Client: How can a nanobody grip a site that mixes acidic side chains, hydrophobic patches and a glycine-rich stretch offering little but backbone? The target is an actinomycete Suppressor of fused-like domain-containing protein.

Target sequence: MSGYTRLKPEVAGGLGEHTMMDTTVHPPVVTHLHFEVADWLGDCLVQTFPCFLVTTSVGDRLASSGLSGFVPAAAEVTASDLFQDISPNGVLPDLRWLQVTGSAGEDDFGLDEKGQLVVSDQALALLRAGGLQHCRMEEF

Starting nanobody: QVQLQESGGGLVQPGGSLRLSCAASGDTSSIFHRGWYRQSPGKQRELVATINDLGVAYHVYSVKGRFTISRENAKNAWYLQMNSLKPEDTGVYYCHALDYFNRHSWGQGTQVTVSS

The two are predicted to dock like this:
């Protein structure tokens, strides 16, 4: 039992055309995140390769938590055509870019060698309290 | 790049059933949403159903309970089972895929005609 869990959050959208990134490396390096919401199932943590985002409320709790391995940042968040079709009266989620800076199995938030998110038990508990109904999980 | 090919369209009487299939080839690993759209005569193309990588489906109100989208990951395929067909379901049905970079891929379309 490592005390760490590998997460595969729901993919709730894609990288919009305002995203600034360097695709000559893998995973791509993103310097400005534009996230176009498509099908958000309501989880507090979502992904759009290579980026992760959290709801603002979870972002606030993370900022005051003392947990390691991330930097919150702003993201441009817009509705895709698909979001409009699925949720014509829907309100866009209020999301922040969760820049994961830590090492898997060492920090509370870290990336493994494939860029997948690995979180400590403490980080996982905080995320579950914010709502993780559609996130796949496996032992790290 | 992703290439999509539909099959399964045809002529059917009201109340009948059809099953549409979409086969994807190329770099399918970046696709995160799959769907079906249709275009009726004189109307704009409209969403019919979607399914995400978690298998969560969405169906527009006019087809809910009658149509079911499903997917088969091992074959890079997804399907639209259409039951209790009505004349207003007549149109060209297109399969659709959306990837992480918001690139849209469309099939060529398959005609569905519901006529007595």
């Amino acid at each position: 039992m490592s005390g760490y869990t590998r997460l595969k959050p729901e993919v709730a959208g894609g990288l919009g055309e305002h995203t600034m990134m360097d695709t000559t490396v893998h995973p791509p390096v993103v310097t400005h995140l534009h996230f176009e919401v498509a099908d958000w199932l309501g989880d507090c943590l979502v992904q759009t390769f290579p980026c992760f985002l959290v709801t603002t409320s979870v972002g606030d709790r993370l900022a005051s938590s003392g947990l390691s391995g991330f930097v919150p940042a702003a993201a441009e968040v817009t509705a895709s055509d698909l979001f409009q079709d699925i949720s014509p009266n829907g309100v866009l989620p209020d999301l922040r870019w969760l820049q994961v800076t830590g090492s898997a199995g060492e920090d509370d938030f870290g990336l493994d060698e494939k860029g997948q998110l690995v979180v400590s038990d403490q980080a996982l508990a905080l995320l579950r309290a914010g709502g993780l109904q559609h996130c796949r999980m496996e032992e790290f | 790049q992703v290439q999509l090919q539909e099959s399964g369209g045809g002529l059917v009487q009201p109340g009948g059933s059809l099953r549409l299939s979409c086969a994807a080839s190329g770099d399918t690993s970046s696709i995160f949403h799959r769907g079906w759209y249709r275009q009726s005569p004189g109307k704009q193309r409209e969403l019919v159903a979607t399914i995400n990588d978690l298998g969560v489906a969405y169906h527009v109100y006019s087809v809910k309970g009658r149509f079911t989208i499903s997917r088969e990951n091992a074959k890079n395929a997804w399907y639209l089972q259409m039951n209790s067909l009505k004349p207003e379901d007549t149109g060209v049905y297109y399969c659709h895929a959306l990837d992480y970079f918001n690139r849209h891929s469309w099939g060529q379309g398959t005609q569905v005609t519901v006529s007595s």

Consultant: It has to balance packing against the needs of any polar groups it buries. Every structure and binding effect here is inferred by computation, not observed. Numbering is sequential along each chain, with no antibody scheme. Each step is compared with the reference, the best design so far.

Client: Take p.Leu98Phe in CDR3, where leucine only grazes target Leu82.

Consultant: It ranks lower. Phenylalanine just brushes target Ala38 and Leu82, while binder Phe32 and Asn102 lose contacts, including Asn102's hydrogen bond to the target's Leu15 backbone. The ring probably displaces its neighbours.

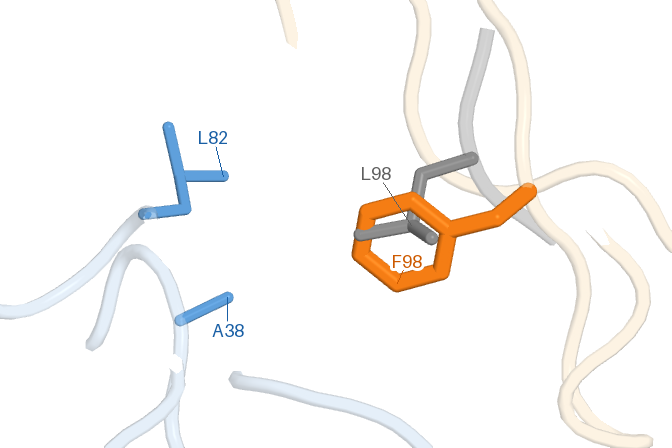
The change p.Leu98Phe near target Ala38 and Leu82, with old side chains gray, new ones orange and target residues blue. Dashes in these pictures mark polar contacts in a single prediction; the text counts only contacts that most of the models share.

Client: What about p.Asn52Pro with p.Tyr58Phe in CDR2? Asn52 hydrogen-bonds to target Asp39; Tyr58 bonds to the target's Asp85 backbone and rests against Ile86.

Consultant: The pair is predicted to impair binding. Proline hardly reaches Asp39, and phenylalanine keeps only the Ile86 contact. Removing two hydrogen-bond donors may explain it, but their effects cannot be separated.

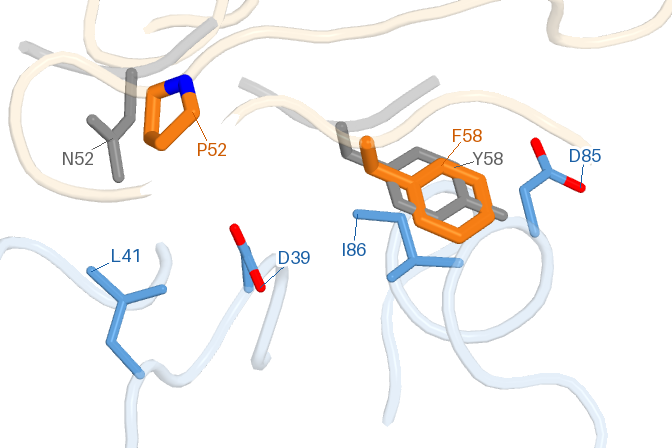
The changes p.Asn52Pro and p.Tyr58Phe with target Asp39, Leu41, Asp85 and Ile86.

Client: And p.Phe32Asn with p.Phe101Asn? Phe32 in CDR1 covers target Val11, Gly13 and Ala38; Phe101 in CDR3 lies against target Leu15 and Met21.

Consultant: This ranks far lower, and no reliable binding arrangement emerges. Small polar amides probably cannot replace the rings' packing, though either change could be responsible.

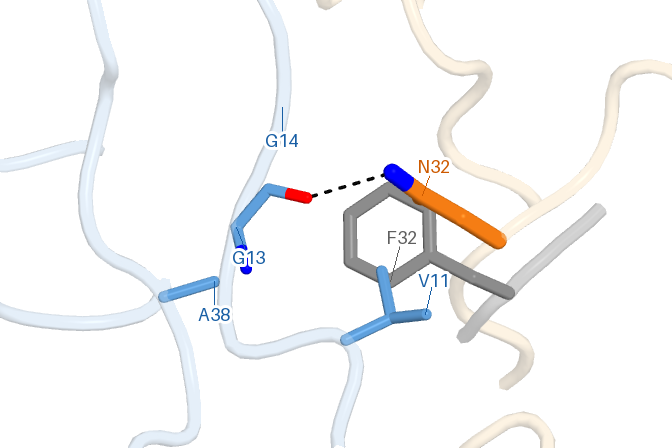
The change p.Phe32Asn with target Val11, Gly13, Gly14 and Ala38.

Client: How does p.Asn52Tyr fare, replacing the amide bonded to target Asp39?

Consultant: It is predicted to impair binding severely. The complex cannot be modelled with confidence, so crowding by the larger side chain is only a guess.

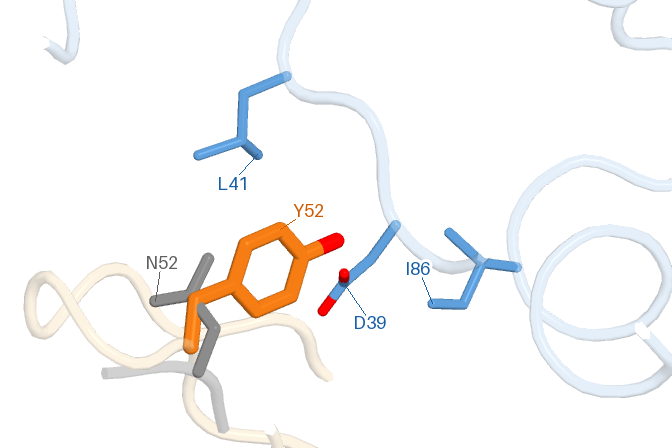
The change p.Asn52Tyr with target Asp39, Leu41 and Ile86.

Client: Consider p.Leu54Ile in CDR2. Leucine touches target Glu10, His134 and Arg136.

Consultant: The rank is essentially unchanged. Isoleucine retains only His134, suggesting that the other two contacts contribute little.

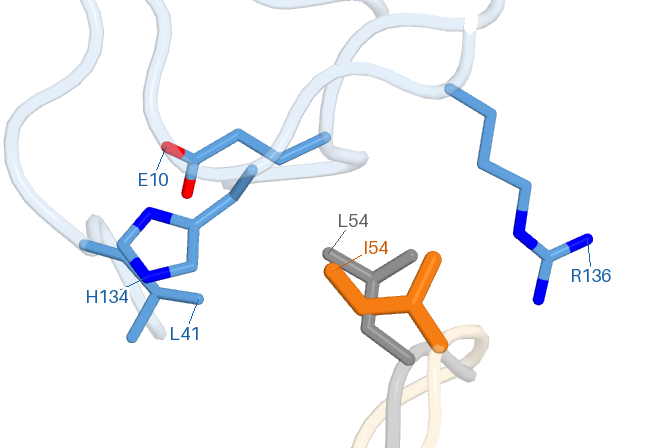
The change p.Leu54Ile with target Glu10, Leu41, His134 and Arg136.

Client: Then p.Tyr100Gly in CDR3? Tyrosine packs against target Val11 and Phe49, and its backbone hydrogen-bonds to that of target Leu15.

Consultant: The design ranks higher and becomes the reference. Glycine gives up the packing but keeps the backbone bond. Its flexibility or lack of bulk may let the loop settle more comfortably against the target strand.

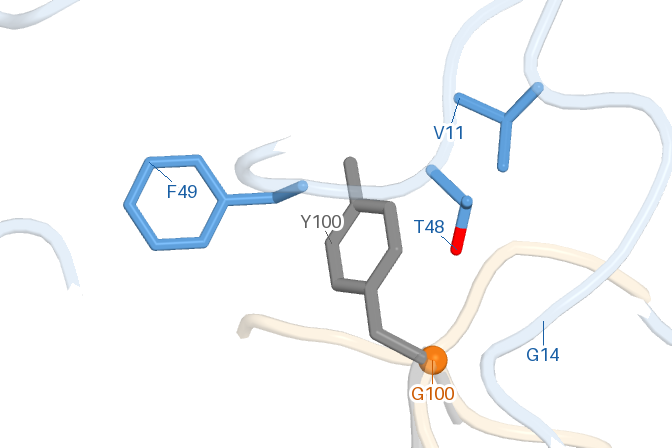
The change p.Tyr100Gly with target Val11, Gly14, Thr48 and Phe49.

Client: On this reference, what does p.Asn52Tyr do to the position bonded to target Asp39?

Consultant: Again it ranks far lower. Tyrosine leans on target Asp39 and Leu41 without the hydrogen bond, and binder His33 loses its packing against Asp39. The ring seems to disturb the polar arrangement around that carboxylate.

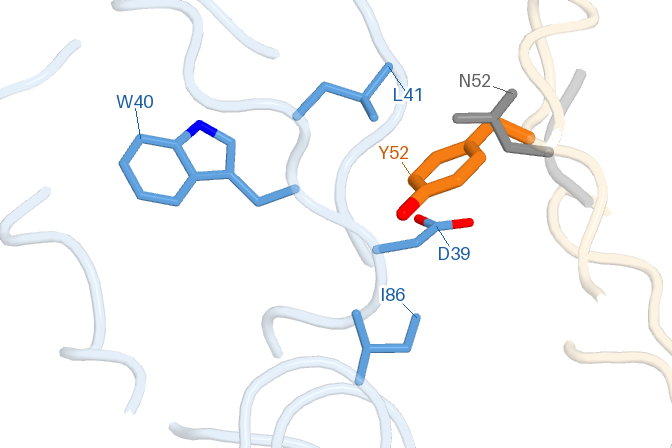
The change p.Asn52Tyr with target Asp39, Trp40, Leu41 and Ile86.

Client: What of p.Phe32Leu, replacing the ring over target Val11, Gly13 and Ala38?

Consultant: A large impairment of binding is predicted, with no dependable placement of the nanobody. Hydrophobicity alone appears insufficient. Glycine leaves the target backbone exposed, and a flat ring probably covers it better than a branched chain.

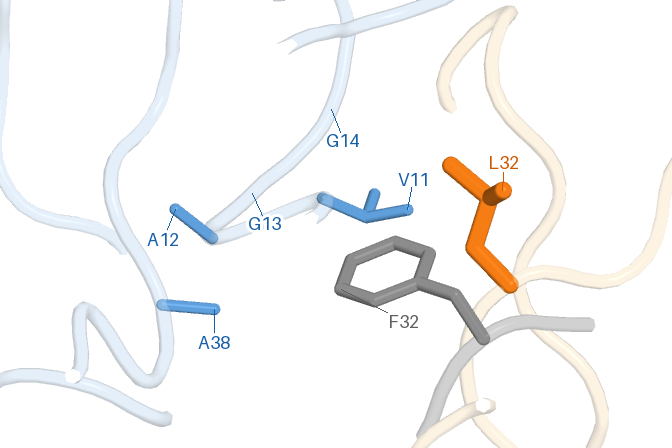
The change p.Phe32Leu with target residues Val11 to Gly14 and Ala38.

Client: Suppose p.Leu54Gly accompanies p.Phe101Tyr. Here Leu54 touches target His134, and Phe101 meets target Leu15 and Met21.

Consultant: The pair ranks about level, so the reference stays. Glycine makes no lasting contact, tyrosine keeps both partners, and binder Asp53 picks up target Val11. Both positions seem tolerant, although opposing effects could cancel.

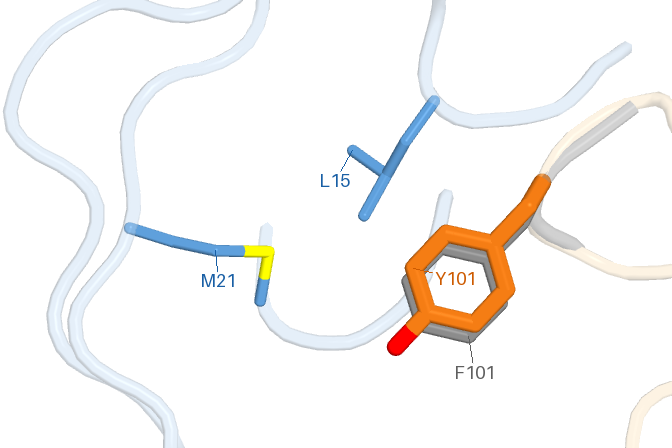
The change p.Phe101Tyr with target Leu15 and Met21.

Client: Gly100 holds only its backbone bond to target Leu15. What follows from p.Gly100Asp?

Consultant: It ranks much lower. The bond survives, so the contacts offer no explanation. A carboxylate may be costly near hydrophobic Val11 and Phe49 on an already acidic target.

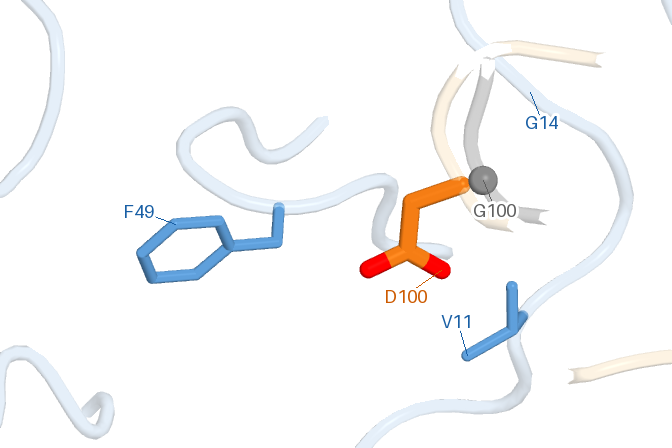
The change p.Gly100Asp with target Val11, Gly14 and Phe49.

Client: How about p.Phe32Tyr with p.Phe101Arg? The first ring sits on target Val11, Gly13 and Ala38, the second on Leu15 and Met21.

Consultant: Together they are predicted to improve binding, and both enter the reference. Tyrosine keeps the ring's contacts and adds packing and a backbone hydrogen bond at target Gly14. Arginine still lies against Leu15 and Met21, presumably through its long aliphatic stem. Binder Asn102 trades packing on target Glu36 for a bond to its backbone. Added hydrogen bonding may help, but neither change can take sole credit.

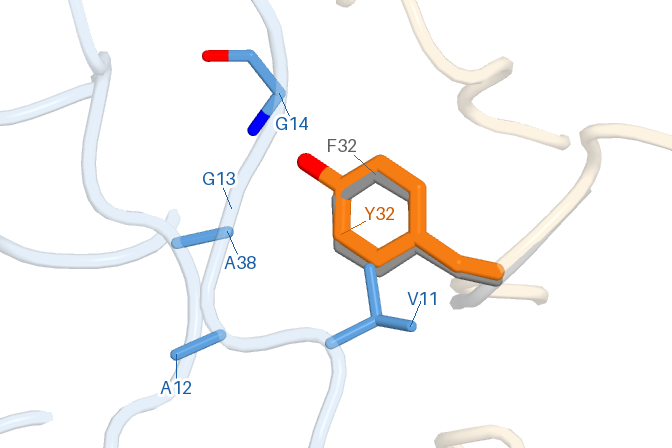
The change p.Phe32Tyr with target residues Val11 to Gly14 and Ala38.

Client: And p.Tyr58Leu? In this reference, tyrosine simply rests on target Ile86.

Consultant: That ranks higher and is carried forward. Leucine touches target Pro88, and binder His33 shifts its packing from Leu82 to Ile86. Binder Arg101 gains a hydrogen bond to the target's Leu15 backbone, and binder His104 one to Asp81, while Tyr32 loses its hold on target Gly14. The smaller side chain may allow a better overall fit.

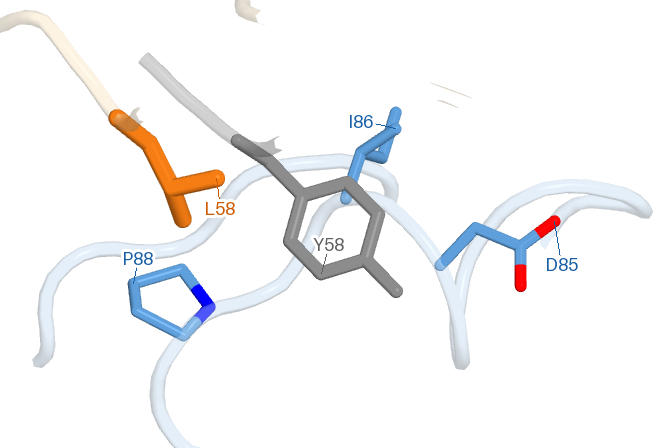
The change p.Tyr58Leu with target Asp85, Ile86 and Pro88.

Client: Leu98 now just skims target Ala38 and Ile86. What does p.Leu98Ala do?

Consultant: It is predicted to impair binding. Alanine grazes target Leu82, and binder Tyr37 gains a bond to target Asp85. However, Arg101 loses its bonds to the target's Leu15 and Gly16 backbone, and His104 its bond to Asp81. Since larger and smaller residues both fall short, leucine may be a spacer that positions CDR3.

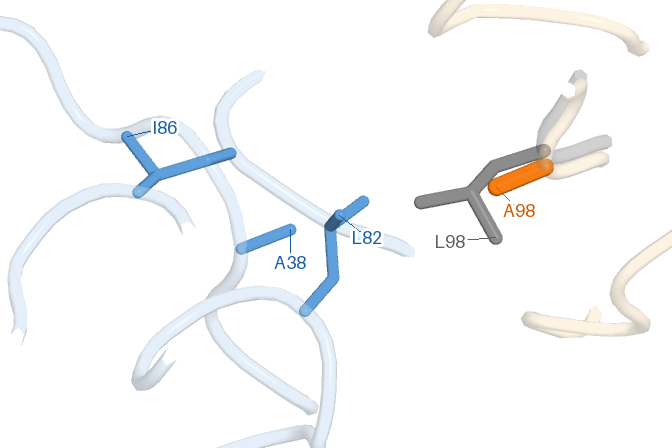
The change p.Leu98Ala with target Ala38, Leu82 and Ile86.

Client: Consider p.Tyr32Met, where tyrosine covers target Val11, Gly13 and Ala38.

Consultant: The design ranks far lower and yields no trustworthy complex. Like leucine, methionine is hydrophobic but lacks a ring, which supports the inference that this surface needs a flat partner.

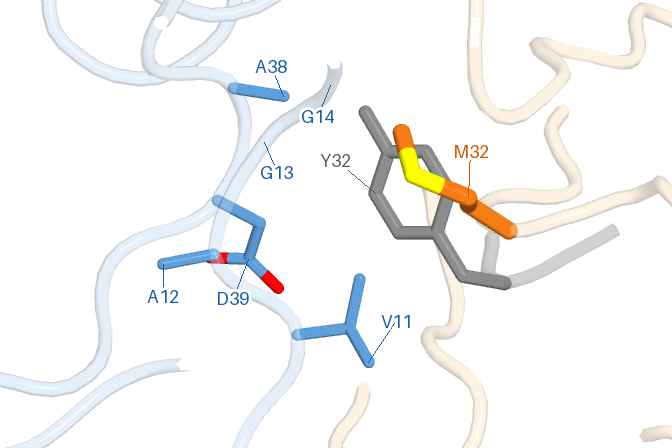
The change p.Tyr32Met with target residues Val11 to Gly14, Ala38 and Asp39.

Client: What about p.Gly100Ala, at the backbone bond to target Leu15?

Consultant: This ranks lower. That bond persists, but binder Arg101 loses its own bond to Leu15, and Tyr32 leaves target Ala38. Tyrosine, aspartate and alanine all trail glycine, so the loop may need a backbone shape that glycine adopts most easily.

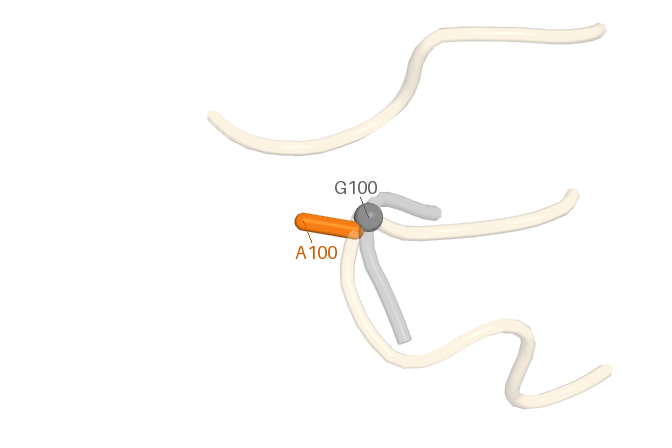
The change p.Gly100Ala, with no target residue near enough to be drawn.

Client: Which design is best overall?

Consultant: The one carrying p.Phe32Tyr, p.Tyr58Leu, p.Tyr100Gly and p.Phe101Arg. It ranks far higher than the start, and its interface is predicted with confidence.

Final nanobody: QVQLQESGGGLVQPGGSLRLSCAASGDTSSIYHRGWYRQSPGKQRELVATINDLGVALHVYSVKGRFTISRENAKNAWYLQMNSLKPEDTGVYYCHALDGRNRHSWGQGTQVTVSS

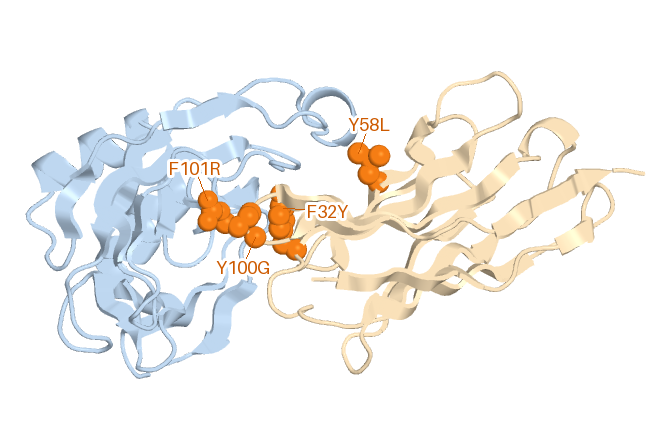
The whole final complex, with the target pale blue, the binder pale orange and side chains differing from the start as orange spheres.

Client: So what does this target want from a binder?

Consultant: The predictions favor an aromatic ring at binder position 32, over target Val11, Gly13 and Ala38. In CDR3 they favor Gly100, with Arg101 and Asn102 joining it in hydrogen-bonding to the target backbone from Gly14 to Gly16. Phenylalanine and tyrosine also appear workable at 101. The target's acids meet polar binder partners: Glu36 with Asn102, Asp39 with His33, and Asp81 with His104, though those three binder residues are not varied.

Leucine is favored at 58, against target Pro88, and at 98 despite its slight contact, while 54 appears tolerant. Asparagine remains the preferred choice at 52, although its Asp39 bond is absent from the final model. The predictions argue against non-aromatic residues at 32, tyrosine at 52, a larger or smaller residue at 98, and any of the side chains tried at 100, especially aspartate.